# Minibinder design against a Streptomycetaceae STAS domain-containing protein

Target, a STAS domain-containing protein from Streptomycetaceae: MSMQWDFERHGEAGVLRLSGFLGERSAQRFQGAFDWALARCTGPVVIDMSALAGCSRDGEAAIAHAAGRLPAGRGPLLLCGPTAEVADLLHTCEALHLVRVVPDLATALAAGDGPA

Starting design, an 80-residue minibinder: SRAALRREARRLRRFIIFVQATKKLARSYLAGLQAANRAVGGRSPEIRESIAIQKNFLRLLDQAERKLKRQLRAVEAKLN

Structure prediction before any mutation:
């Protein structure tokens, strides 16, 4: 199963919605999608994982690297809606403060939209 | 307990491996940015900013790796 993505702006935030499987074969497509999203918004970037069926260790590394490409001041990379299995995989990345996992998109937008 | 210490050591080793893998990706990406920067004669502010961000990210990963290795050595000393 390949990975598909789409993108929507929500105010200053950009939401990159993923579906399918994020792993070794789709990591480059994800990086391209992330670069596209980063260029299309000025605020936080949110990765909506609610439709993502799975993520491998290669997928986790791709997410960590994407987090490392965020400019200062755009906050931590926000991830919302992962399954329990994907959230467990992301534990290392979260423990190292590379990403912030939240339960859903509304929570991510509230966290990223900080009132200044 | 010794079992808890062994679990902590395994966790720290996994974190170190993850940081090292992430550093490898970041170094490869940085090399590509540096090549692109040379191709445009250093004239892209966007490429220069991306290079700076990656260098800072690698520095932070180095710091994390050193901290994790210190923690692992401390746990291993308690097991001996």
């Amino acid at each position: 199963m390949s990975m598909q993505w789409d993108f929507e702006r929500h105010g200053e935030a950009g939401v990159l919605r993923l579906s399918g499987f994020l792993g070794e074969r789709s990591a480059q497509r994800f990086q391209g999608a992330f670069d596209w999203a980063l260029a299309r918004c000025t605020g936080p970037v949110v990765i909506d994982m609610s439709a993502l069926a799975g993520c491998s260790r290669d997928g986790e590394a791709a997410i960590a690297h994407a987090a490392g490409r965020l400019p200062a001041g755009r906050g931590p990379l926000l991830l919302c809606g992962p399954t329990a299995e994907v959230a467990d995989l992301l534990h290392t990345c979260e423990a190292l403060h590379l990403v912030r996992v939240v339960p859903d998109l509304a929570t991510a937008l509230a966290a990223g939209d900080g009132p200044a | 307990s010794r079992a808890a210490l062994r679990r902590e050591a395994r966790r720290l080793r996994r974190f170190i491996i993850f940081v090292q893998a992430t550093k490898k990706l970041a170094r490869s990406y940085l090399a590509g940015l540096q090549a692109a920067n040379r191709a445009v004669g250093g004239r892209s502010p966007e490429i220069r900013e991306s290079i700076a961000i990656q260098k800072n990210f690698l520095r932070l990963l180095d710091q994390a790796e050193r901290k994790l290795k210190r923690q692992l050595r401390a746990v291993e000393a308690k097991l001996n």

All structures and effects on binding described here are computed predictions, and none has been measured.

## Candidate 1: alanine 26 to threonine

Ala26, on the binder's first helix, only grazes the target's His65. With threonine introduced, the predicted affinity of the binder for the target falls sharply, and the starting design remains the current lead.

The variant has no reliable bound pose, so its contacts are unknown. Threonine is larger than alanine and branches next to the backbone, which may crowd this spot or strain the helix.

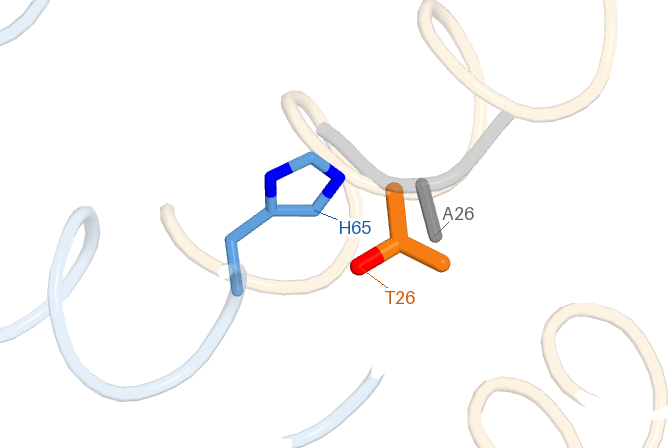
Alanine 26 to threonine beside the target's His65, with the old side chain in gray, the new one in orange and target residues in blue. The close-ups each come from a single predicted structure, whose polar contacts are dashed; the discussion ignores those that don't recur across predictions.

## Candidate 2: phenylalanine 15 to tyrosine

Phe15, earlier in the first helix, rests against the target's Thr92 and Ala95. For the tyrosine variant, the predicted strength of binding persists, and the change is not kept.

Tyr15 still meets Thr92 but loses Ala95. That contact apparently matters little, and the added hydroxyl finds no hydrogen-bond partner on the target.

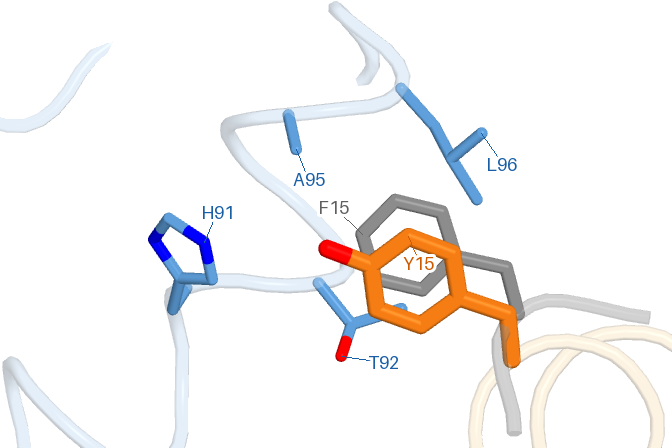
Phenylalanine 15 to tyrosine, with the target's His91, Thr92, Ala95 and Leu96.

## Candidate 3: glutamine 54 to asparagine

Gln54, on the binder's second helix, hydrogen-bonds to the target's His65 and to the backbone of its Gly68. The predicted binding outlook for asparagine is likely neutral, so the current lead stands.

The shorter amide keeps the His65 bond and lies against the target's Arg69, but no longer reaches Gly68. Elsewhere, binder Thr22 settles against His65, binder Leu25 meets target Ala62, and binder Tyr29 hydrogen-bonds to target Asp35. These gains may offset the lost bond.

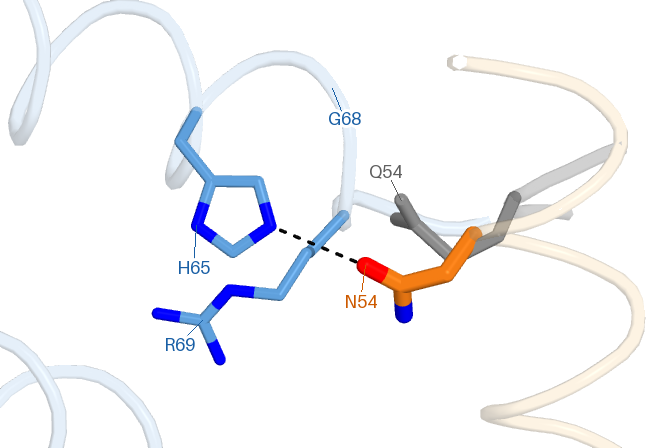
Glutamine 54 to asparagine, with the target's His65, Gly68 and Arg69.

## Candidate 4: glutamine 54 to tyrosine

This change also replaces the binder's Gln54, with its hydrogen bonds to target His65 and the Gly68 backbone. The tyrosine variant is expected to lose much of its affinity for the target and is set aside.

No dependable placement on the target emerges. A large, rigid ring probably cannot fit where a slim amide reaches His65.

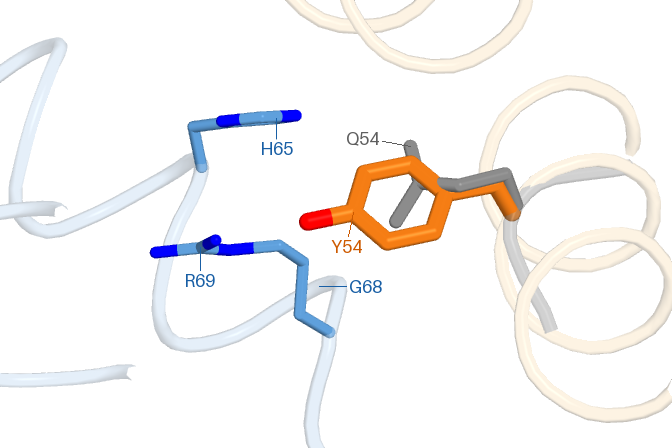
Glutamine 54 to tyrosine, with the variant laid onto the earlier design's pose beside the target's His65, Gly68 and Arg69.

## Candidate 5: threonine 22 to asparagine

Thr22, in the middle of the binder's first helix, lightly brushes the target's Ala64 and His65. What asparagine does, basically, is reduce predicted binding by a wide margin. The binder keeps Thr22.

The modelled complex is too uncertain to read. Asparagine gives up threonine's methyl group and brings a more polar amide, which may be hard to accommodate close to the nonpolar Ala64.

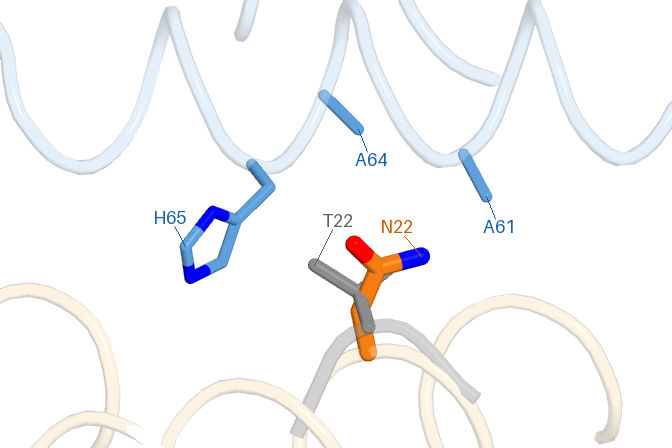
Threonine 22 to asparagine, with the target's Ala61, Ala64 and His65.

## Candidate 6: phenylalanine 18 to tyrosine

Phe18, on the binder's first helix, nestles among the target's Glu60, Ala64, Thr92, Cys93, Leu96 and Leu98. The model suggests that tyrosine leaves affinity for the target far lower than before, and the change is dropped.

The variant finds no convincing pose. Since the only addition is a hydroxyl, this largely nonpolar pocket probably lacks either the room for it or a partner to make up for the water it sheds.

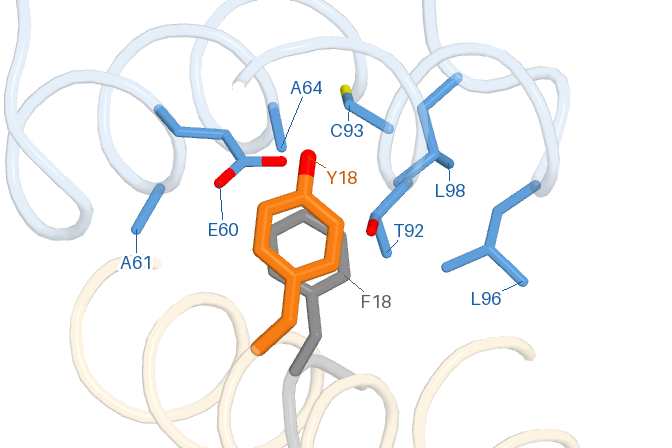
Phenylalanine 18 to tyrosine, with the target's Glu60, Ala61, Ala64, Thr92, Cys93, Leu96 and Leu98.

## Candidate 7: alanine 3 to glutamate

Ala3 lies near the binder's N-terminus and makes no lasting contact with the target. With glutamate introduced, the predicted affinity holds steady, and the current lead is unchanged.

Glu3 does not engage the target either. The new charge is presumably too far from the interface to matter.

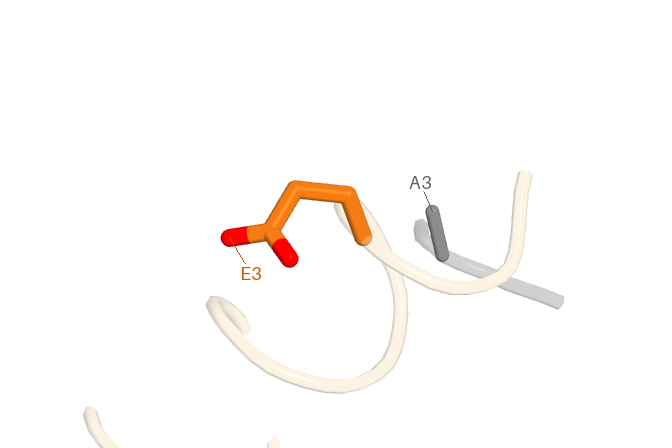
Alanine 3 to glutamate, with no target residue near enough to be drawn.

## Candidate 8: alanine 26 to glycine

Glycine removes the methyl group with which binder Ala26 skims the target's His65. For this variant, the predicted strength of binding shrinks, and Ala26 stays.

The decline is milder than with threonine, but again the pose is unreliable. Crowding cannot explain it, since glycine is smaller. More likely, the extra backbone flexibility loosens the helix, or the small methyl contact is missed.

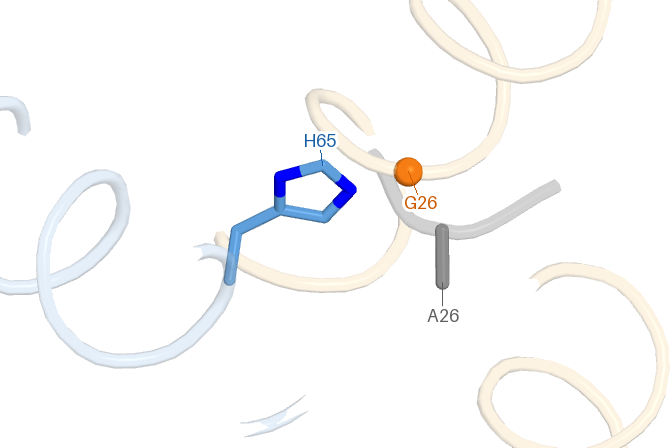
Alanine 26 to glycine beside the target's His65.

## Candidate 9: phenylalanine 57 to valine

Phe57, on the binder's second helix, lies against the target's His65, Gly68 and Leu98. The predicted binding outlook for valine is likely strongly negative, so the change is not carried forward.

No trustworthy complex is obtained. Gly68 has no side chain, so a flat ring can lie close to the target's helix there. Valine is nonpolar too, but probably too short to cover that surface.

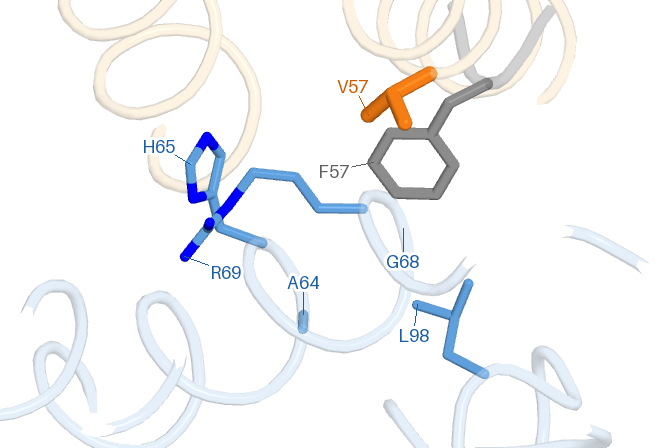
Phenylalanine 57 to valine, with the target's Ala64, His65, Gly68, Arg69 and Leu98.

## Candidate 10: phenylalanine 57 to methionine

Here a long, flexible side chain replaces the binder ring that spans target His65, Gly68 and Leu98. The methionine variant is predicted to lose a great deal of affinity, and Phe57 is retained.

This variant also lacks a settled pose. Taken with valine, it suggests that nonpolar character and reach are not enough, and that the site favors the broad, rigid face of an aromatic ring.

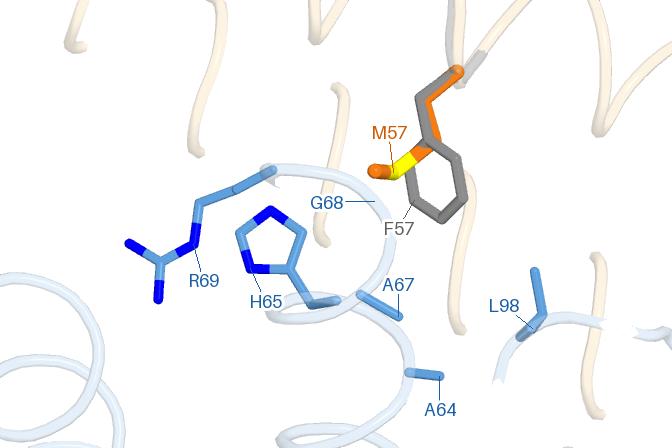
Phenylalanine 57 to methionine, with the variant laid onto the earlier design's pose beside the target's Ala64, His65, Ala67, Gly68, Arg69 and Leu98.

## Candidate 11: alanine 26 to leucine

Leucine puts a larger nonpolar group where binder Ala26 just reaches the target's His65. In the prediction, what this change does is cut binding severely. The starting design is still the current lead.

Once more, the binder cannot be placed with confidence. Leucine suits helices well, so its bulk is the likelier problem. Together, the three substitutions suggest that this position needs a residue that is both small and helix-favoring.

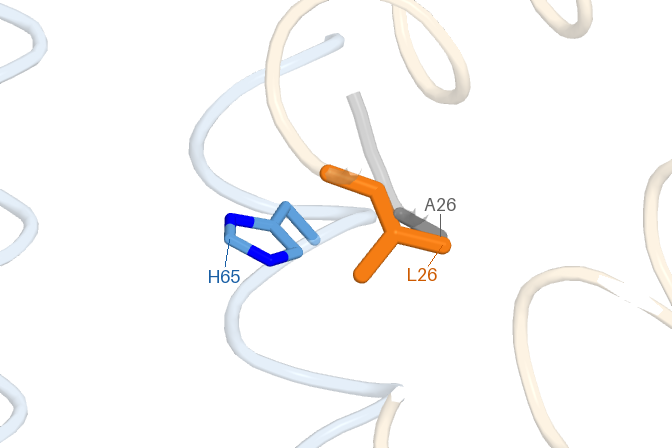
Alanine 26 to leucine beside the target's His65.

## Candidate 12: glutamine 54 to glutamate

Glutamate keeps the shape of binder Gln54, which bonds to target His65 and the Gly68 backbone, but carries a negative charge. The model suggests that it leaves affinity about where it was, and it is not adopted.

Glu54 hydrogen-bonds to His65 and rests against it. The Gly68 bond disappears, plausibly because a carboxylate has no hydrogen to donate. Binder Tyr29 gains a hydrogen bond to target Arg69, while binder Ile53 leaves target Pro71. The exchanges appear to balance.

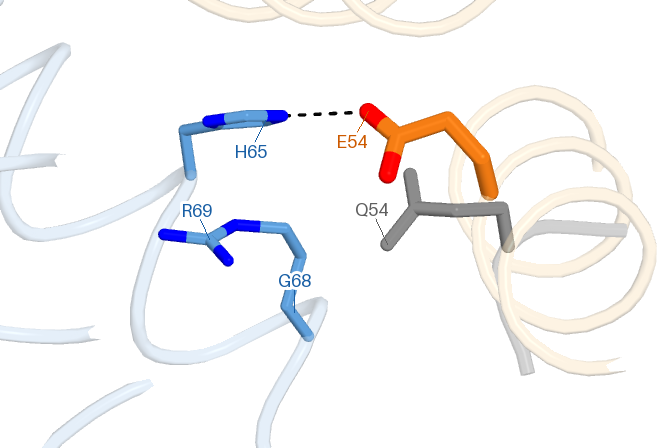
Glutamine 54 to glutamate, with the target's His65, Gly68 and Arg69.

## Candidate 13: phenylalanine 15 to lysine

This change puts a flexible, positively charged side chain in place of binder Phe15, which leans on the target's Thr92 and Ala95. With lysine introduced, the predicted affinity rises substantially, and this candidate becomes the current lead.

Lys15 lies along the target's Asp88, forming a salt bridge with its side chain and a hydrogen bond to its backbone. Binder Arg11, one turn away, also forms a salt bridge with Asp88. Binder Phe18 trades target Thr92 and Leu96 for Ala61 and Leu89. The gain probably comes from pairing with an acidic residue that neither aromatic ring engaged, perhaps helped by the reseating of Phe18.

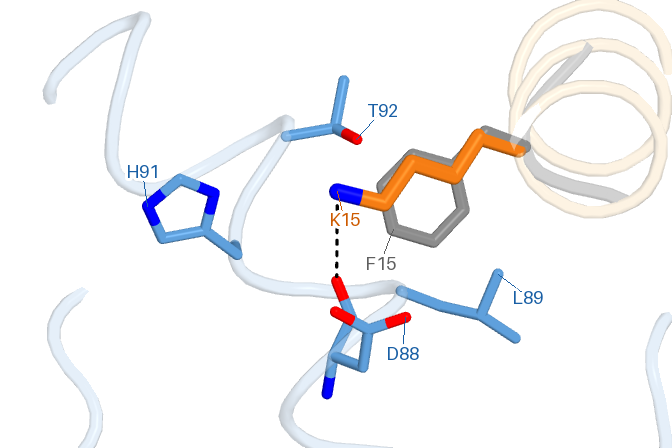
Phenylalanine 15 to lysine, with the old binder laid onto the new pose beside the target's Asp88, Leu89, His91 and Thr92.

## Candidate 14: threonine 22 to isoleucine

In the current lead, which now carries Lys15, binder Thr22 sits against the target's Ala64 and His65. For the isoleucine variant, the predicted strength of binding declines, and the change is discarded.

Ile22 keeps those contacts and adds target Ala61. However, binder Phe18 loses Ala61, and binder Lys15 loses its hydrogen bond to the backbone of target Asp88. The larger side chain seems to win its contact at its neighbors' expense.

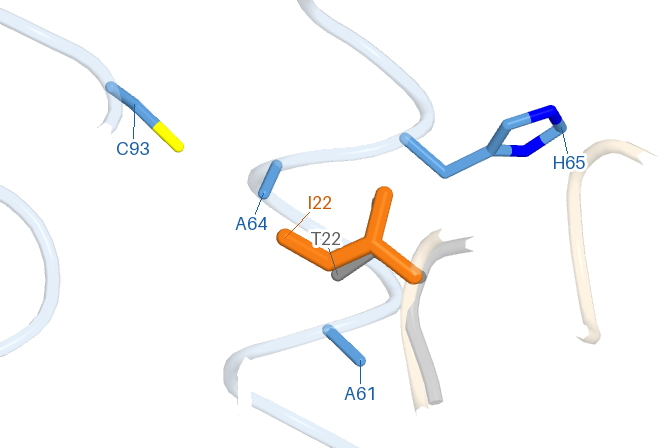
Threonine 22 to isoleucine, with the target's Ala61, Ala64, His65 and Cys93.

## Candidate 15: glutamine 54 to glutamate

This change is now made alongside Lys15, with binder Gln54 still bonded to target His65 and the Gly68 backbone. The predicted binding outlook is likely neutral, and the current lead keeps Gln54.

Glu54 holds the His65 bond and gives up the one to Gly68, which again looks dispensable. Binder Lys15 also loses its salt bridge with target Asp88. The contacts do not explain why that loss has so little effect.

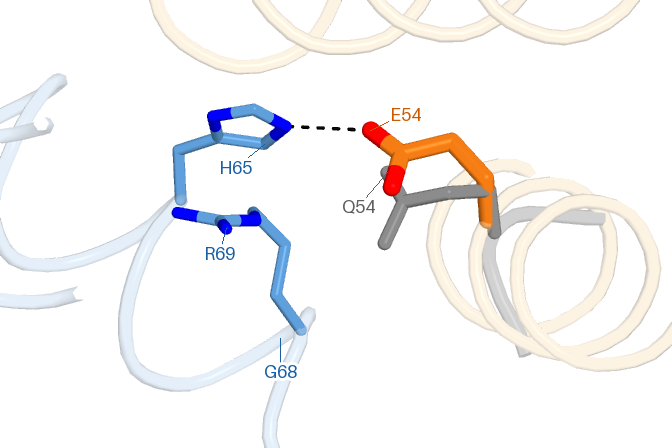
Glutamine 54 to glutamate in the Lys15 design, with the target's His65, Gly68 and Arg69.

## Candidate 16: alanine 21 to aspartate

Ala21, on the binder's first helix, makes only glancing contact with the target's Ala61. The aspartate variant is expected to gain affinity for the target, and it becomes the current lead, carrying both Lys15 and Asp21.

Asp21 forms a salt bridge with the target's Arg57, and binder Arg14 and Ile17 now lie against that arginine too. Binder Phe18 loses contact with target Ala61 and Leu90. The new acid probably holds Arg57 against the helix, which seems to outweigh the lost packing.

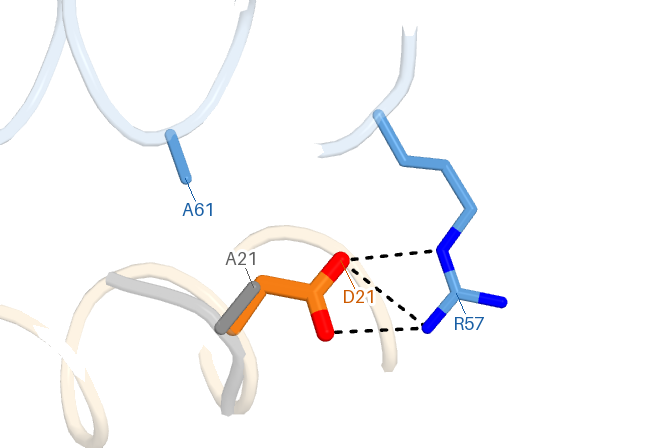
Alanine 21 to aspartate, with the target's Arg57 and Ala61.

## Candidate 17: threonine 22 to tryptophan

In the current lead, binder Thr22 rests on the target's Ala64. What tryptophan does, according to the prediction, is weaken binding drastically, so Thr22 stays.

The variant adopts no credible pose, and its large ring system probably cannot fit between the helices. With asparagine and isoleucine also predicted to bind less well, the position seems sensitive to both size and polarity.

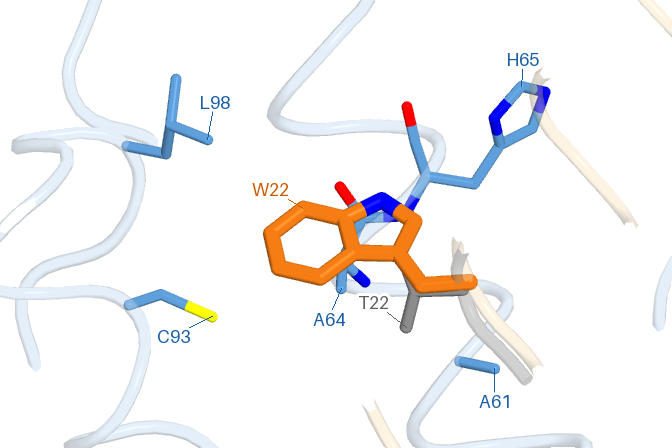
Threonine 22 to tryptophan, with the target's Ala61, Ala64, His65, Cys93 and Leu98.

## Candidate 18: leucine 61 to methionine

Leu61, on the binder's second helix, is only just in contact with the target's Leu96. The model suggests that methionine leaves affinity essentially unchanged, and the current lead stands.

Met61 brushes target Leu96 and Leu98 without packing firmly on either. Binder Arg14 moves off target Arg57 and gains a salt bridge with target Glu85. Position 61 appears peripheral enough to accept either nonpolar side chain.

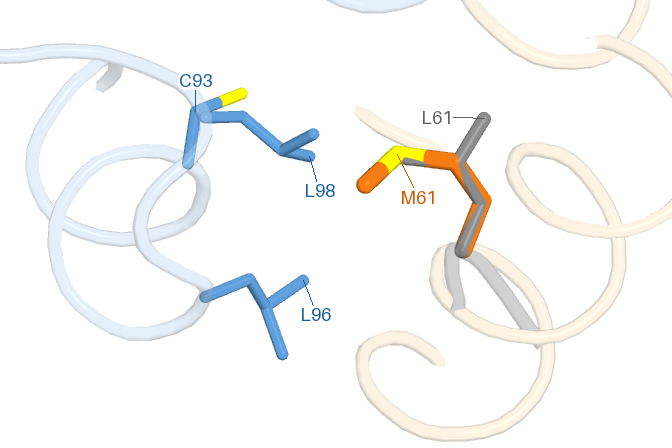
Leucine 61 to methionine, with the target's Cys93, Leu96 and Leu98.

## Candidate 19: arginine 14 to glutamine

Arg14, on the binder's first helix, forms a salt bridge with the target's Glu60 and lies against its Leu89 and Arg57, close to the latter's like charge. With glutamine introduced, the predicted affinity falls, and Arg14 is retained.

Gln14 keeps only a faint contact with Leu89. Binder Phe18 regains target Ala61 and Leu90, but binder Asp21 now sits near the like charge of target Asp58. The Glu60 salt bridge and arginine's packing probably outweigh any repulsion from Arg57.

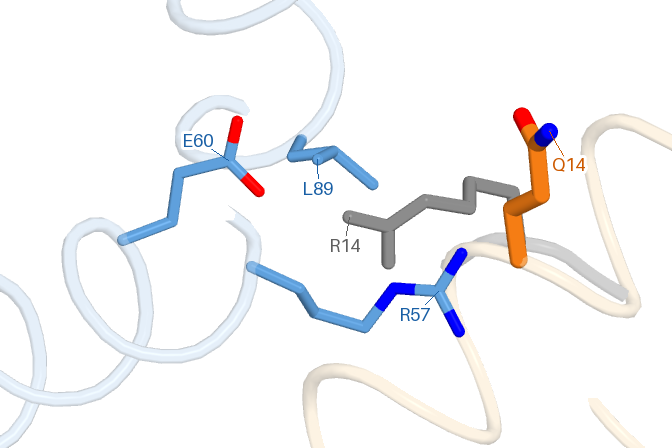
Arginine 14 to glutamine, with the target's Arg57, Glu60 and Leu89.

## The final design

The best design overall is candidate 16, which combines phenylalanine 15 to lysine with alanine 21 to aspartate. It is predicted to bind far better than the starting design, and its interface is modelled with confidence.

Final sequence: SRAALRREARRLRRKIIFVQDTKKLARSYLAGLQAANRAVGGRSPEIRESIAIQKNFLRLLDQAERKLKRQLRAVEAKLN

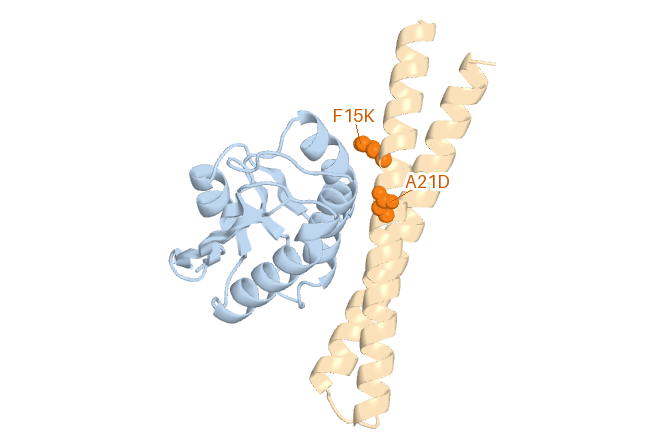
The whole final complex, with the target in pale blue, the binder in pale orange and the changed side chains, Lys15 and Asp21, as orange spheres.

## What this target wants from a binder

The predictions favor two phenylalanines at the center of the interface. Binder Phe18 sits among target Glu60, Ala64, Leu89 and Cys93, and binder Phe57 covers target His65, Gly68 and Leu98. Binder Leu25, Tyr29, Ile53 and Leu60 extend the packing over target Ala61, His65, Arg69 and Leu96, though none is tested by a change.

Beside this core, the predictions favor complementary charges. Binder Lys15 and Arg11 pair with target Asp88, binder Arg14 with target Glu60, and binder Asp21 with target Arg57, against which binder Ile17 also rests. Both predicted gains come from placing a charge opposite one on the target.

Light contact does not always mean spare room. The predictions favor keeping the small Thr22 and Ala26 where the binder faces target Ala64 and His65. Binder position 54 accepts glutamine, asparagine or glutamate, each hydrogen-bonded to His65, while the changes at positions 3 and 61 make little difference.

On the binder, the predictions argue against a hydroxyl on Phe18, valine or methionine at 57, a bulky ring at 54, extra bulk at 22 or 26, asparagine at 22, glycine at 26, and trading Arg14 for neutral glutamine.